The binder covers a patch of poly [ADP-ribose] polymerase built mostly from β-strands, where exposed hydrophobic side chains lie beside a cluster of positive charges. It is an 86-residue helical minibinder that meets this surface with its first two helices.

Target sequence: VFGFGQDVQICRYHQIYVMYHGTTVAAAIQIIMNGFSQSKDGMLGRGVYVSRNQDKAARYPLGDQSDQVILKLRVNVGKVKKIDRQYNLMQKTWHDHGYDTAWVPAYCGMVKSGLEEDCVWDPKRIKVVGIVQAPPGYLPQLQQLVARYKK

Starting binder sequence: DDDEVQEEVLDIIEAILEENGFSGKADELLNQAMDEYPENGKKPKSKKEIVDALFDIFESIAKKYSDKFGIKDFETRRKKAKKKVQ

Predicted starting complex, target first:
Amino acid sequence: VFGFGQDVQICRYHQIYVMYHGTTVAAAIQIIMNGFSQSKDGMLGRGVYVSRNQDKAARYPLGDQSDQVILKLRVNVGKVKKIDRQYNLMQKTWHDHGYDTAWVPAYCGMVKSGLEEDCVWDPKRIKVVGIVQAPPGYLPQLQQLVARYKK
Amino acid sequence: DDDEVQEEVLDIIEAILEENGFSGKADELLNQAMDEYPENGKKPKSKKEIVDALFDIFESIAKKYSDKFGIKDFETRRKKAKKKVQ
């Protein structure tokens, strides 16, 4: 039955979203130069965890945020699986079923914060296009690094 | 290749939004446009169609937020973008 109770988001080629990722200065440098690496696990399983919501990204890294960097990204999401409740059958297996990105909508009861989250399987779908936040003194250097590597 | 065209068009549209009073909301409007991007059966078949599809969506969204949105400047930049992807 089309759309009813269905978590499949009909997504097509060339949908590119602005997303954000909060991290440390050291990790940001590695990501800008070398690209993202998949997390081995998480609520949505293996992949790269990013958010369309800057406030979600600003919660990371967990713990000490004195060297926080928030990366601005463009993400080609491919075929998206919406996951809007715990224990969805594809919560960690969406990629095995042909999806490129898993998406948790805002305020659907899956995350404590109520903030939107995406898990992208292939890091190559993600380009770093800017820096939203960096510690004092690092912003110009990181911006130049982004311009040089233009991923 | 088509991803490069889309990226360039998004850069242009982002600049237009910032120049026309949407500064601070450009990212949100870009994402809103992607939510409305035509699904299933409307995949652009050429670089120029990608330009048109993106500009159509952004024009529609911008009109919701400002009936004074500069349509002529938008069309001028659309035409330039289409020639550039030749």

At the outset, binder helix 1 lies against target Ile16 and forms salt bridges with target Lys72 and Arg74, while helix 2 runs along target Gln15 to Tyr20. All structures and effects on binding here come from computation, not experiment. Each round makes one or more swaps in the parent sequence, meaning the best binder so far.

## Round 1: positions 11, 31 and 35

Relative to the parent sequence, Asp11Lys, Asn31Val and Asp35Val make the predicted interaction with the target far weaker. In the parent, binder Asp11 forms a salt bridge with target Arg74, while Asn31 and Asp35 hydrogen-bond to the target's Val18 backbone and Tyr17, respectively. The variant cannot be placed reliably. Lysine would face a like charge and valine side chains cannot hydrogen-bond, so any of the three could contribute.

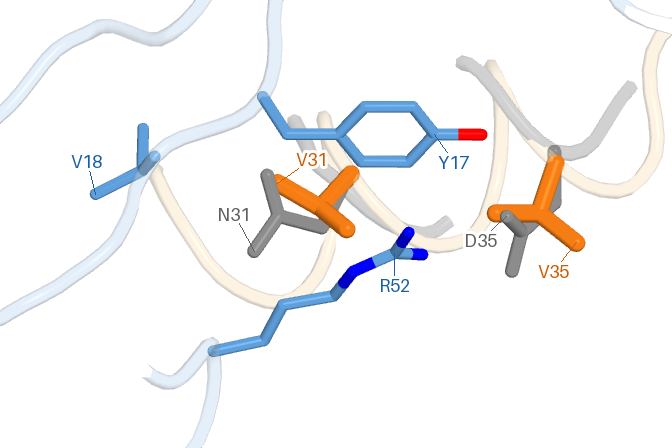
Asn31Val and Asp35Val are overlaid on the parent's pose, with old side chains gray, new ones orange, and target Tyr17, Val18 and Arg52 blue. Dashes in these pictures mark polar contacts in a single prediction; the discussion ignores those that don't recur across predictions.

## Round 2: positions 30 and 43

With Leu30Pro and Lys43Gln, the binder is predicted to bind far less avidly. Binder Leu30 rests on target Val18, whereas Lys43, in a loop, only grazes target Tyr13. No dependable pose emerges after the swaps. Proline probably disrupts helix 2, though its effect is not isolated.

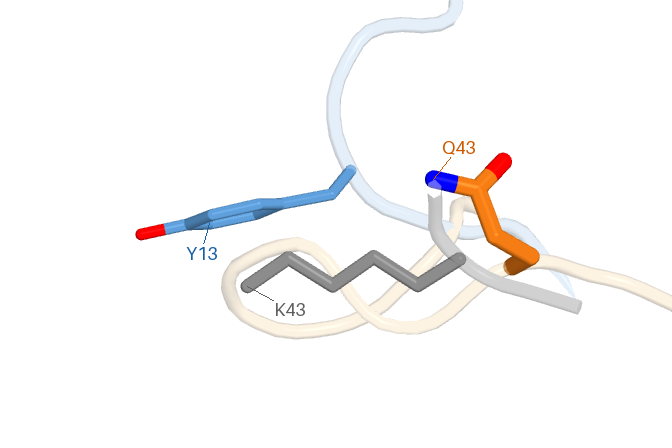
Lys43Gln is overlaid on the parent's pose beside target Tyr13.

## Round 3: position 38

Pro38Ala reads as a gain for computed binding. The proline, in binder helix 2, makes no lasting contact, but alanine settles against target Gln15. Alanine suits a helix better and may let this stretch sit more comfortably on the target. The swap is carried forward.

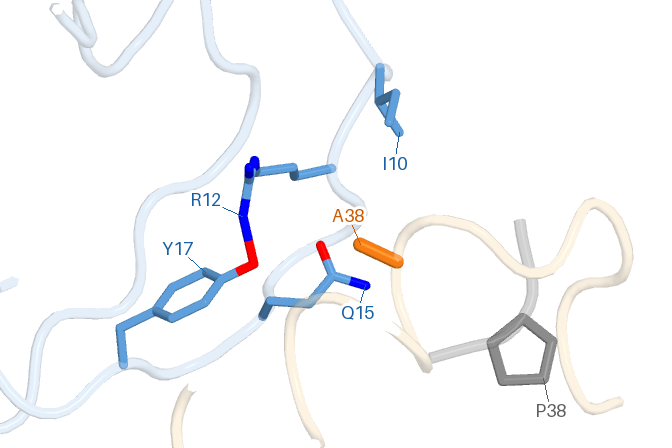
Pro38Ala appears in the new pose near target Arg12, Gln15 and Tyr17.

## Round 4: positions 31 and 37

For Asn31Thr with Tyr37Gly, the predicted call is far worse. Binder Asn31 lies against target Tyr17 and Val18 and bonds to the latter's backbone, while Tyr37 just brushes target Gln15. The variant's placement is uncertain. Threonine may be too short to keep the bond, and glycine may loosen helix 2.

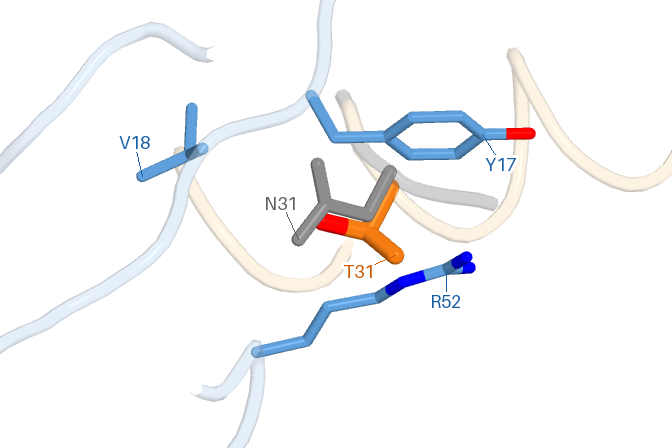
Asn31Thr is overlaid on the parent's pose by target Tyr17, Val18 and Arg52.

## Round 5: position 7

Given Glu7Asp, the variant is expected to fall short of the parent sequence in binding. This helix 1 residue keeps its salt bridges to target Arg74 and Lys127 and its backbone hydrogen bond with Arg74, but no longer leans on target Ile16. Aspartate has the same charge with one methylene fewer, so lost packing may explain the cost in this parent.

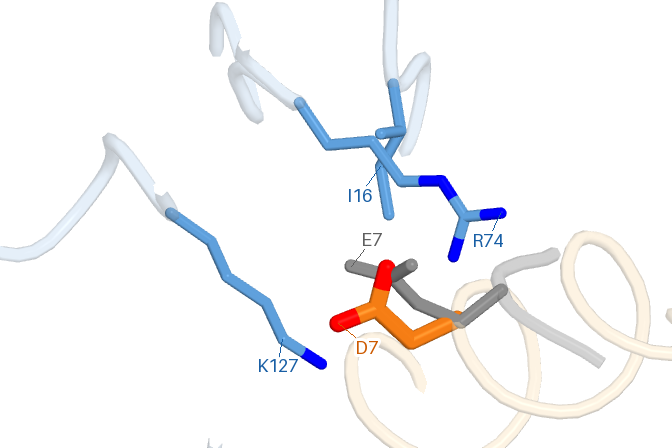
Glu7Asp is shown with target Ile16, Arg74 and Lys127.

## Round 6: positions 7, 10 and 27

With Glu7Val, Leu10Phe and Asp27Asn, the variant's modelled grip is far looser than before. In the parent, binder Glu7 pairs with target Arg74 and Lys127, Leu10 touches target Ile16, and Asp27 pairs with target Lys72 while hydrogen-bonding to target Tyr20. The new contacts cannot be assigned with confidence. Removing two acids from a basic surface is a plausible cause, as is crowding by phenylalanine.

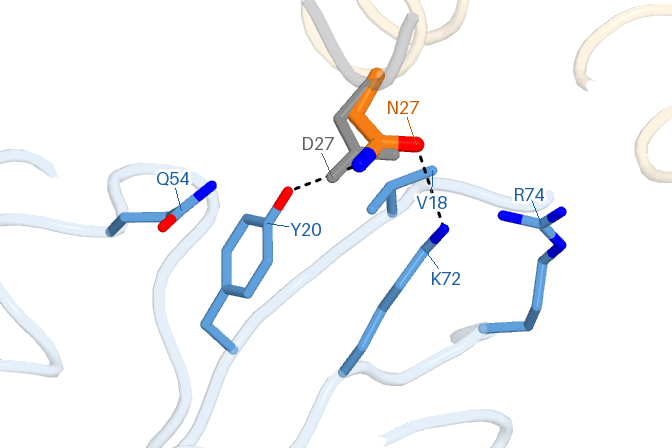
Asp27Asn is shown among target Val18, Tyr20, Lys72 and Arg74.

## Round 7: positions 10 and 77

Compared with the parent sequence, Leu10Ile and Arg77His weaken the predicted interaction. Binder position 10 still touches target Ile16, and position 77, in helix 4, has no stable contact either way. Binder Ala38 gains packing against target Arg12, but Glu7 loses its backbone hydrogen bond with target Arg74. Isoleucine, branched closer to the backbone, may nudge helix 1, although an indirect effect of Arg77His remains possible.

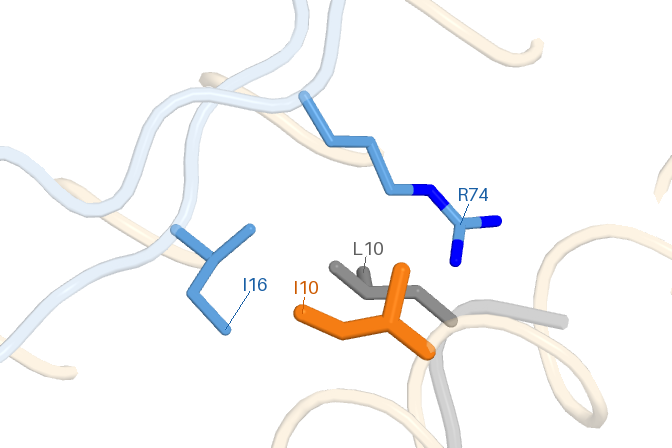
Leu10Ile is shown beside target Ile16 and Arg74.

## Round 8: positions 3, 7 and 62

With Asp3Ala, Glu7Asp and Ala62Leu, the binder may well bind more avidly, the prediction suggests. Binder position 3 gives up a hydrogen bond to target Asn76 for a faint touch on it and on target Ile16. Asp7 again keeps its salt bridges while leaving Ile16, and binder Asp27 gains packing against target Lys72. Position 62, in helix 3, stays off the interface.

Since Glu7Asp alone is unfavorable, the benefit presumably depends on one or both companions, but the contacts do not say which. All three swaps enter the parent sequence.

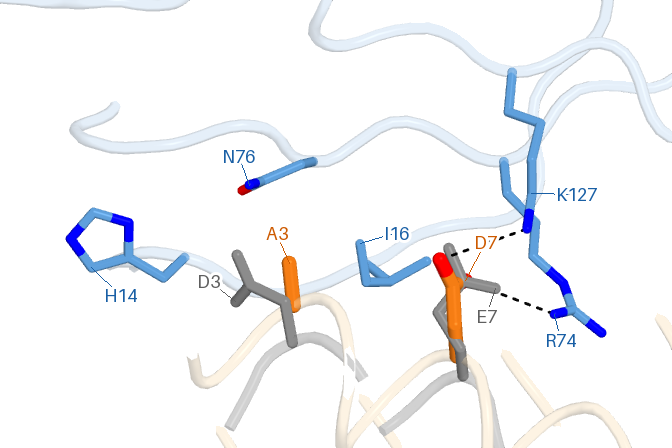
Glu7Asp and Asp3Ala are shown with target Ile16, Arg74, Asn76 and Lys127.

## Round 9: positions 6, 37 and 38

Taken together, Gln6His, Tyr37Asn and Ala38Trp are a loss for predicted binding. Binder His6 still meets target Ile16 but lacks glutamine's hydrogen bonds to the target backbone at His14 and Ile16. Asn37 trades packing on target Gln15 for a backbone hydrogen bond. Trp38 spreads over target Ile10, Gln15, Tyr17, Val77 and Val80 and makes a backbone hydrogen bond with target Arg12.

The pose shifts, bringing binder Met34 onto target Ile16, and binder Pro44 and Ala53 onto target His14. The added contacts apparently fail to repay the shift or the lost Gln6 bonds.

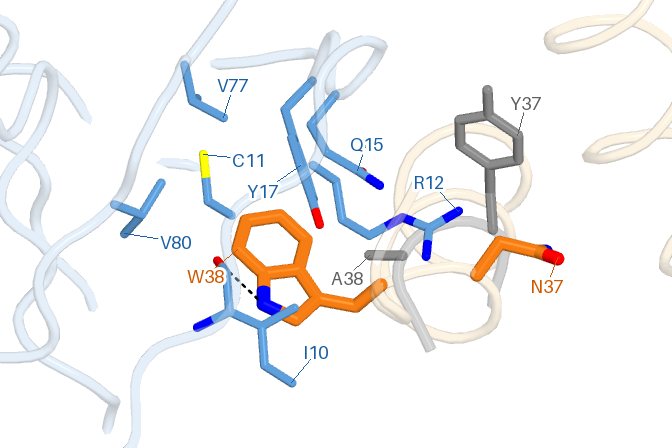
Ala38Trp and Tyr37Asn are shown with target Ile10, Arg12, Gln15, Tyr17, Val77 and Val80.

## Round 10: positions 3, 27 and 38

For Ala3Tyr, Asp27Lys and Ala38Leu, the computed verdict is far worse. In the parent, binder Asp27 nestles against target Val18, Tyr20 and Lys72, with Ala3 near target Asn76 and Ala38 on target Gln15. The variant finds no convincing pose. Lys27 would turn the salt bridge with Lys72 into repulsion, and the two bulkier residues may also fit poorly.

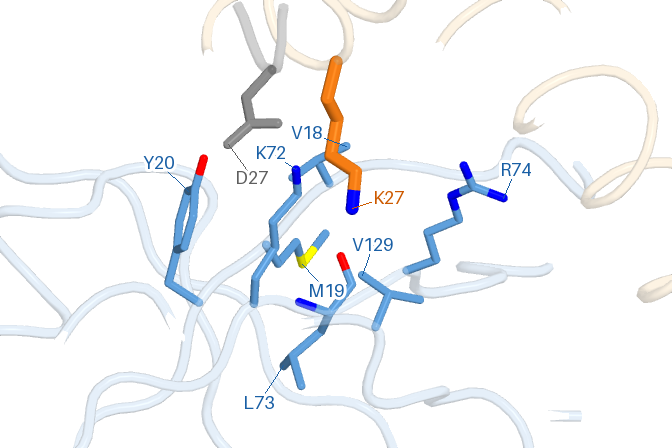
Asp27Lys is overlaid on the parent's pose near target Val18, Tyr20 and Lys72.

## Round 11: positions 10 and 14

Given Leu10Val and Glu14Gln, the variant is expected to trail the parent sequence in binding. Binder position 10 now touches target Arg74 instead of Ile16. Position 14 exchanges salt bridges with target Lys72 and Arg74 for a hydrogen bond to Arg74, and binder Met34 loses contact with target Gln15. Both reduced hydrophobic reach and lost charge could matter.

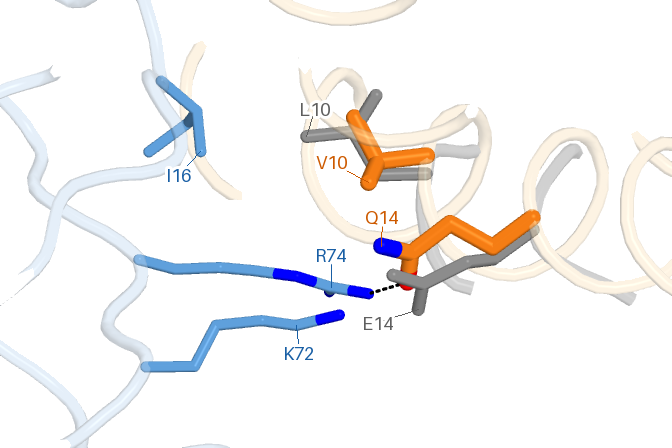
Glu14Gln and Leu10Val are shown with target Ile16, Lys72 and Arg74.

## Round 12: position 10

The Leu10Arg variant's predicted grip is much looser than before. Leucine covers target Ile16, whereas arginine leaves the binder without a trustworthy pose. The likely reason is that a positive charge suits neither this hydrophobic spot nor the neighboring target Arg74.

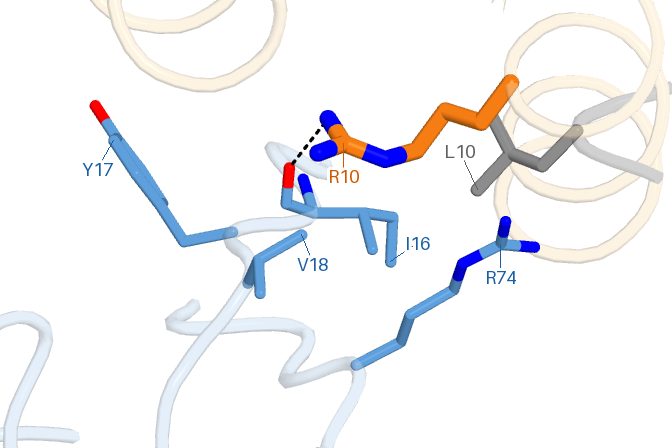
Leu10Arg is shown near target Ile16, Val18 and Arg74.

## Round 13: positions 11 and 14

Relative to the parent sequence, Asp11Glu and Glu14Leu make the computed interaction far weaker. Both original helix 1 acids pair with target Arg74, and Glu14 also reaches target Lys72. The variant's contacts are unresolved. Leucine removes a charge and is the likelier culprit, though lengthening the acid at position 11 may also disturb the pairing.

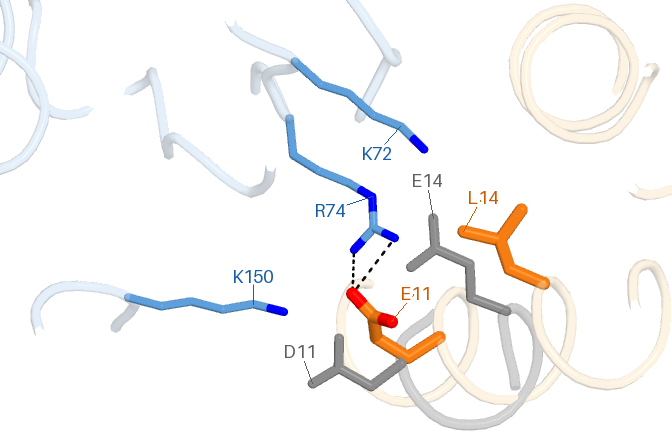
Asp11Glu and Glu14Leu are shown with target Lys72, Arg74 and Lys150.

## Round 14: positions 30 and 41

With Leu30Ile and Gly41Ser, the binder is expected to bind more avidly. Binder Ile30 rests on target Val18 just as leucine does, loop position 41 has no persistent contact before or after, and binder Met34 loses its packing against target Gln15. These contacts do not explain the gain. A snugger fit or a less flexible loop is possible, and both swaps are kept.

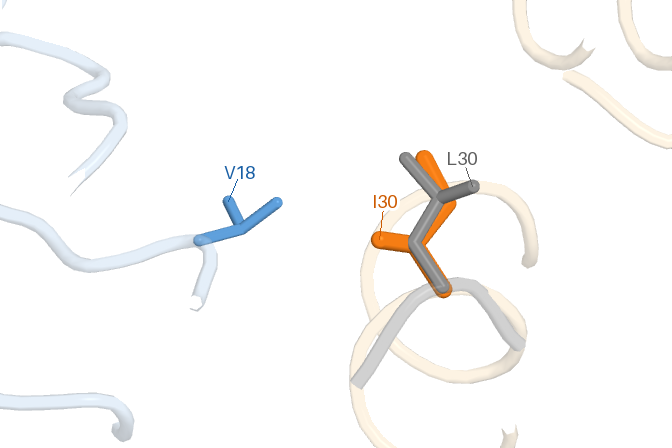
Leu30Ile is shown against target Val18.

## Round 15: positions 6, 31 and 42

Gln6Ser, Asn31Trp and Lys42Trp amount to a large loss for predicted binding. Binder Gln6 and Asn31 both hydrogen-bond to the target backbone, while Lys42 sits in a loop with no regular partner. No reliable complex is modelled for the variant. Serine may be too short to replace glutamine, and tryptophan too large to replace asparagine.

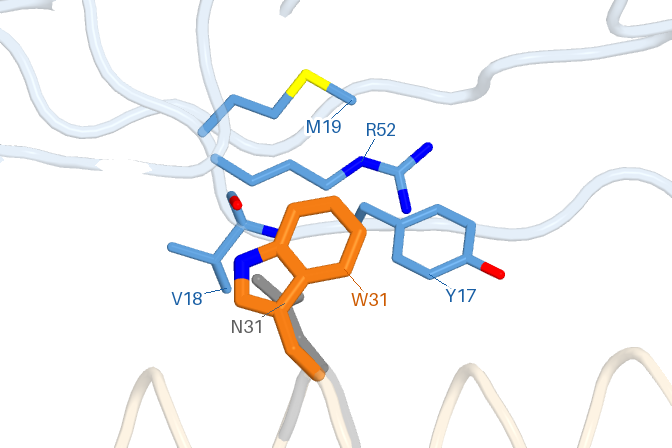
Asn31Trp is overlaid on the parent's pose near target Tyr17, Val18 and Arg52.

## Round 16: position 31

For Asn31Trp alone, the predicted call is far worse. Binder Trp31 retains a hydrogen bond to the target's Val18 backbone and still meets target Tyr17, but its other packing moves from Val18 to target Arg52. This suggests that asparagine's compact fit against the strand matters along with its bond. The swap could by itself account for the previous round.

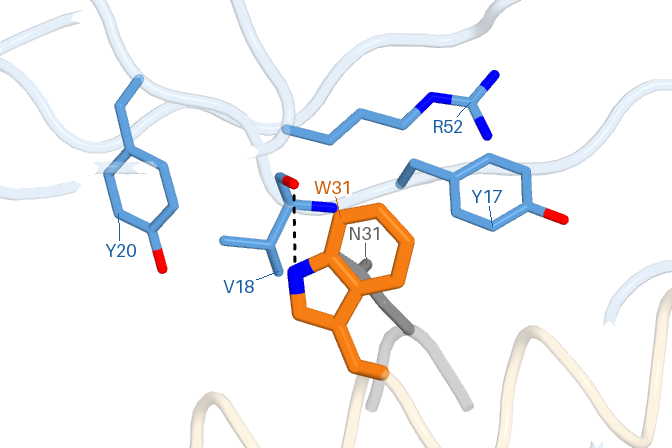
Asn31Trp is shown with target Tyr17, Val18, Tyr20 and Arg52.

## Round 17: positions 7, 10 and 41

Given Asp7Glu, Leu10Asp and Ser41Tyr, the variant is expected to fall far short of the parent sequence in binding. In the parent, binder Asp7 pairs with target Arg74 and Lys127, Leu10 lies against target Ile16 and Arg74, and Ser41 is off the interface. The new pose is indeterminate. Since glutamate serves at position 7 in earlier parents, suspicion falls mainly on Leu10Asp, which puts a charge against Ile16.

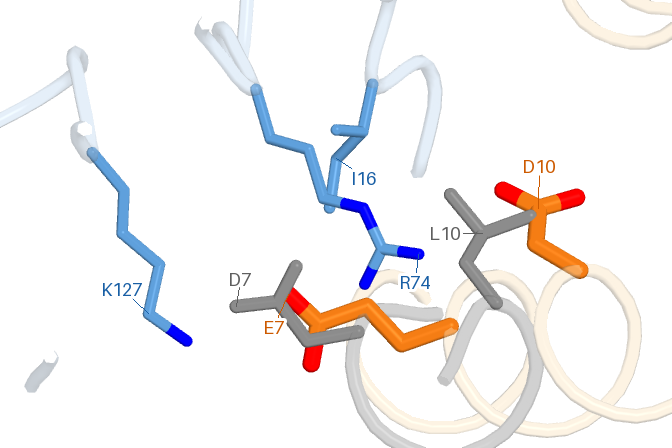
Asp7Glu and Leu10Asp are shown with target Ile16, Arg74 and Lys127.

## Round 18: positions 6 and 31

With Gln6Asp and Asn31Val, the variant's modelled grip is far looser than before. The parent's two amides bond to the target backbone at His14, Ile16 and Val18, and the variant cannot be confidently positioned. Neither new side chain can donate a hydrogen bond, so each helix probably loses an anchor.

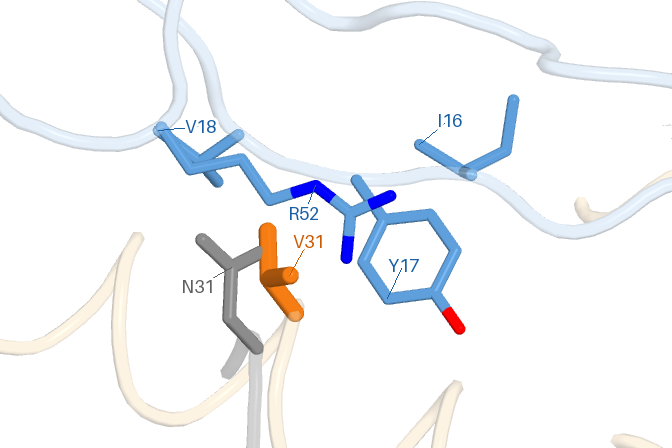
Asn31Val is overlaid on the parent's pose by target Ile16, Tyr17 and Val18.

## The resulting binder

The best design is the one from round 14, carrying Asp3Ala, Glu7Asp, Leu30Ile, Pro38Ala, Gly41Ser and Ala62Leu. Its predicted binding is far better than the starting binder's, and its interface is modelled with confidence.

Final binder sequence: DDAEVQDEVLDIIEAILEENGFSGKADELINQAMDEYAENSKKPKSKKEIVDALFDIFESILKKYSDKFGIKDFETRRKKAKKKVQ

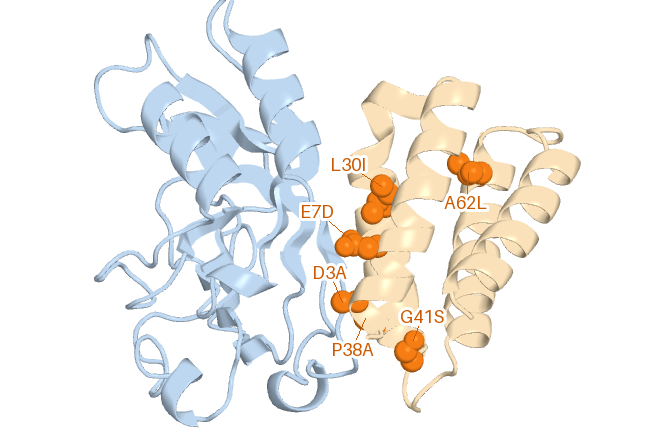
The whole final complex has the target in pale blue and the binder in pale orange, with side chains that differ from the start as orange spheres.

## What this target wants

The predictions favor acids at binder positions 7, 11, 14 and 27, facing the target's Lys72, Arg74 and Lys127. Every variant that neutralizes or reverses one fares worse, although each also carries other swaps. Beside these charges, they favor medium-sized hydrophobic residues: leucine at binder position 10 over target Ile16, and isoleucine or leucine at 30 over target Val18.

Along the target's exposed backbone, the predictions favor the amides of binder Gln6 and Asn31, with alanine at 38 against target Gln15. Binder Met34 and Asp35 meet target Tyr17, though neither is tested alone.

The clearest things to avoid are arginine at binder position 10, tryptophan at 31 and proline at 38. Combined swaps also argue against other replacements for Leu10 or Asn31, and against proline or glycine within helix 2. Extra bulk that adds contacts is not favored when it comes with a shifted pose and lost hydrogen bonds to the target backbone.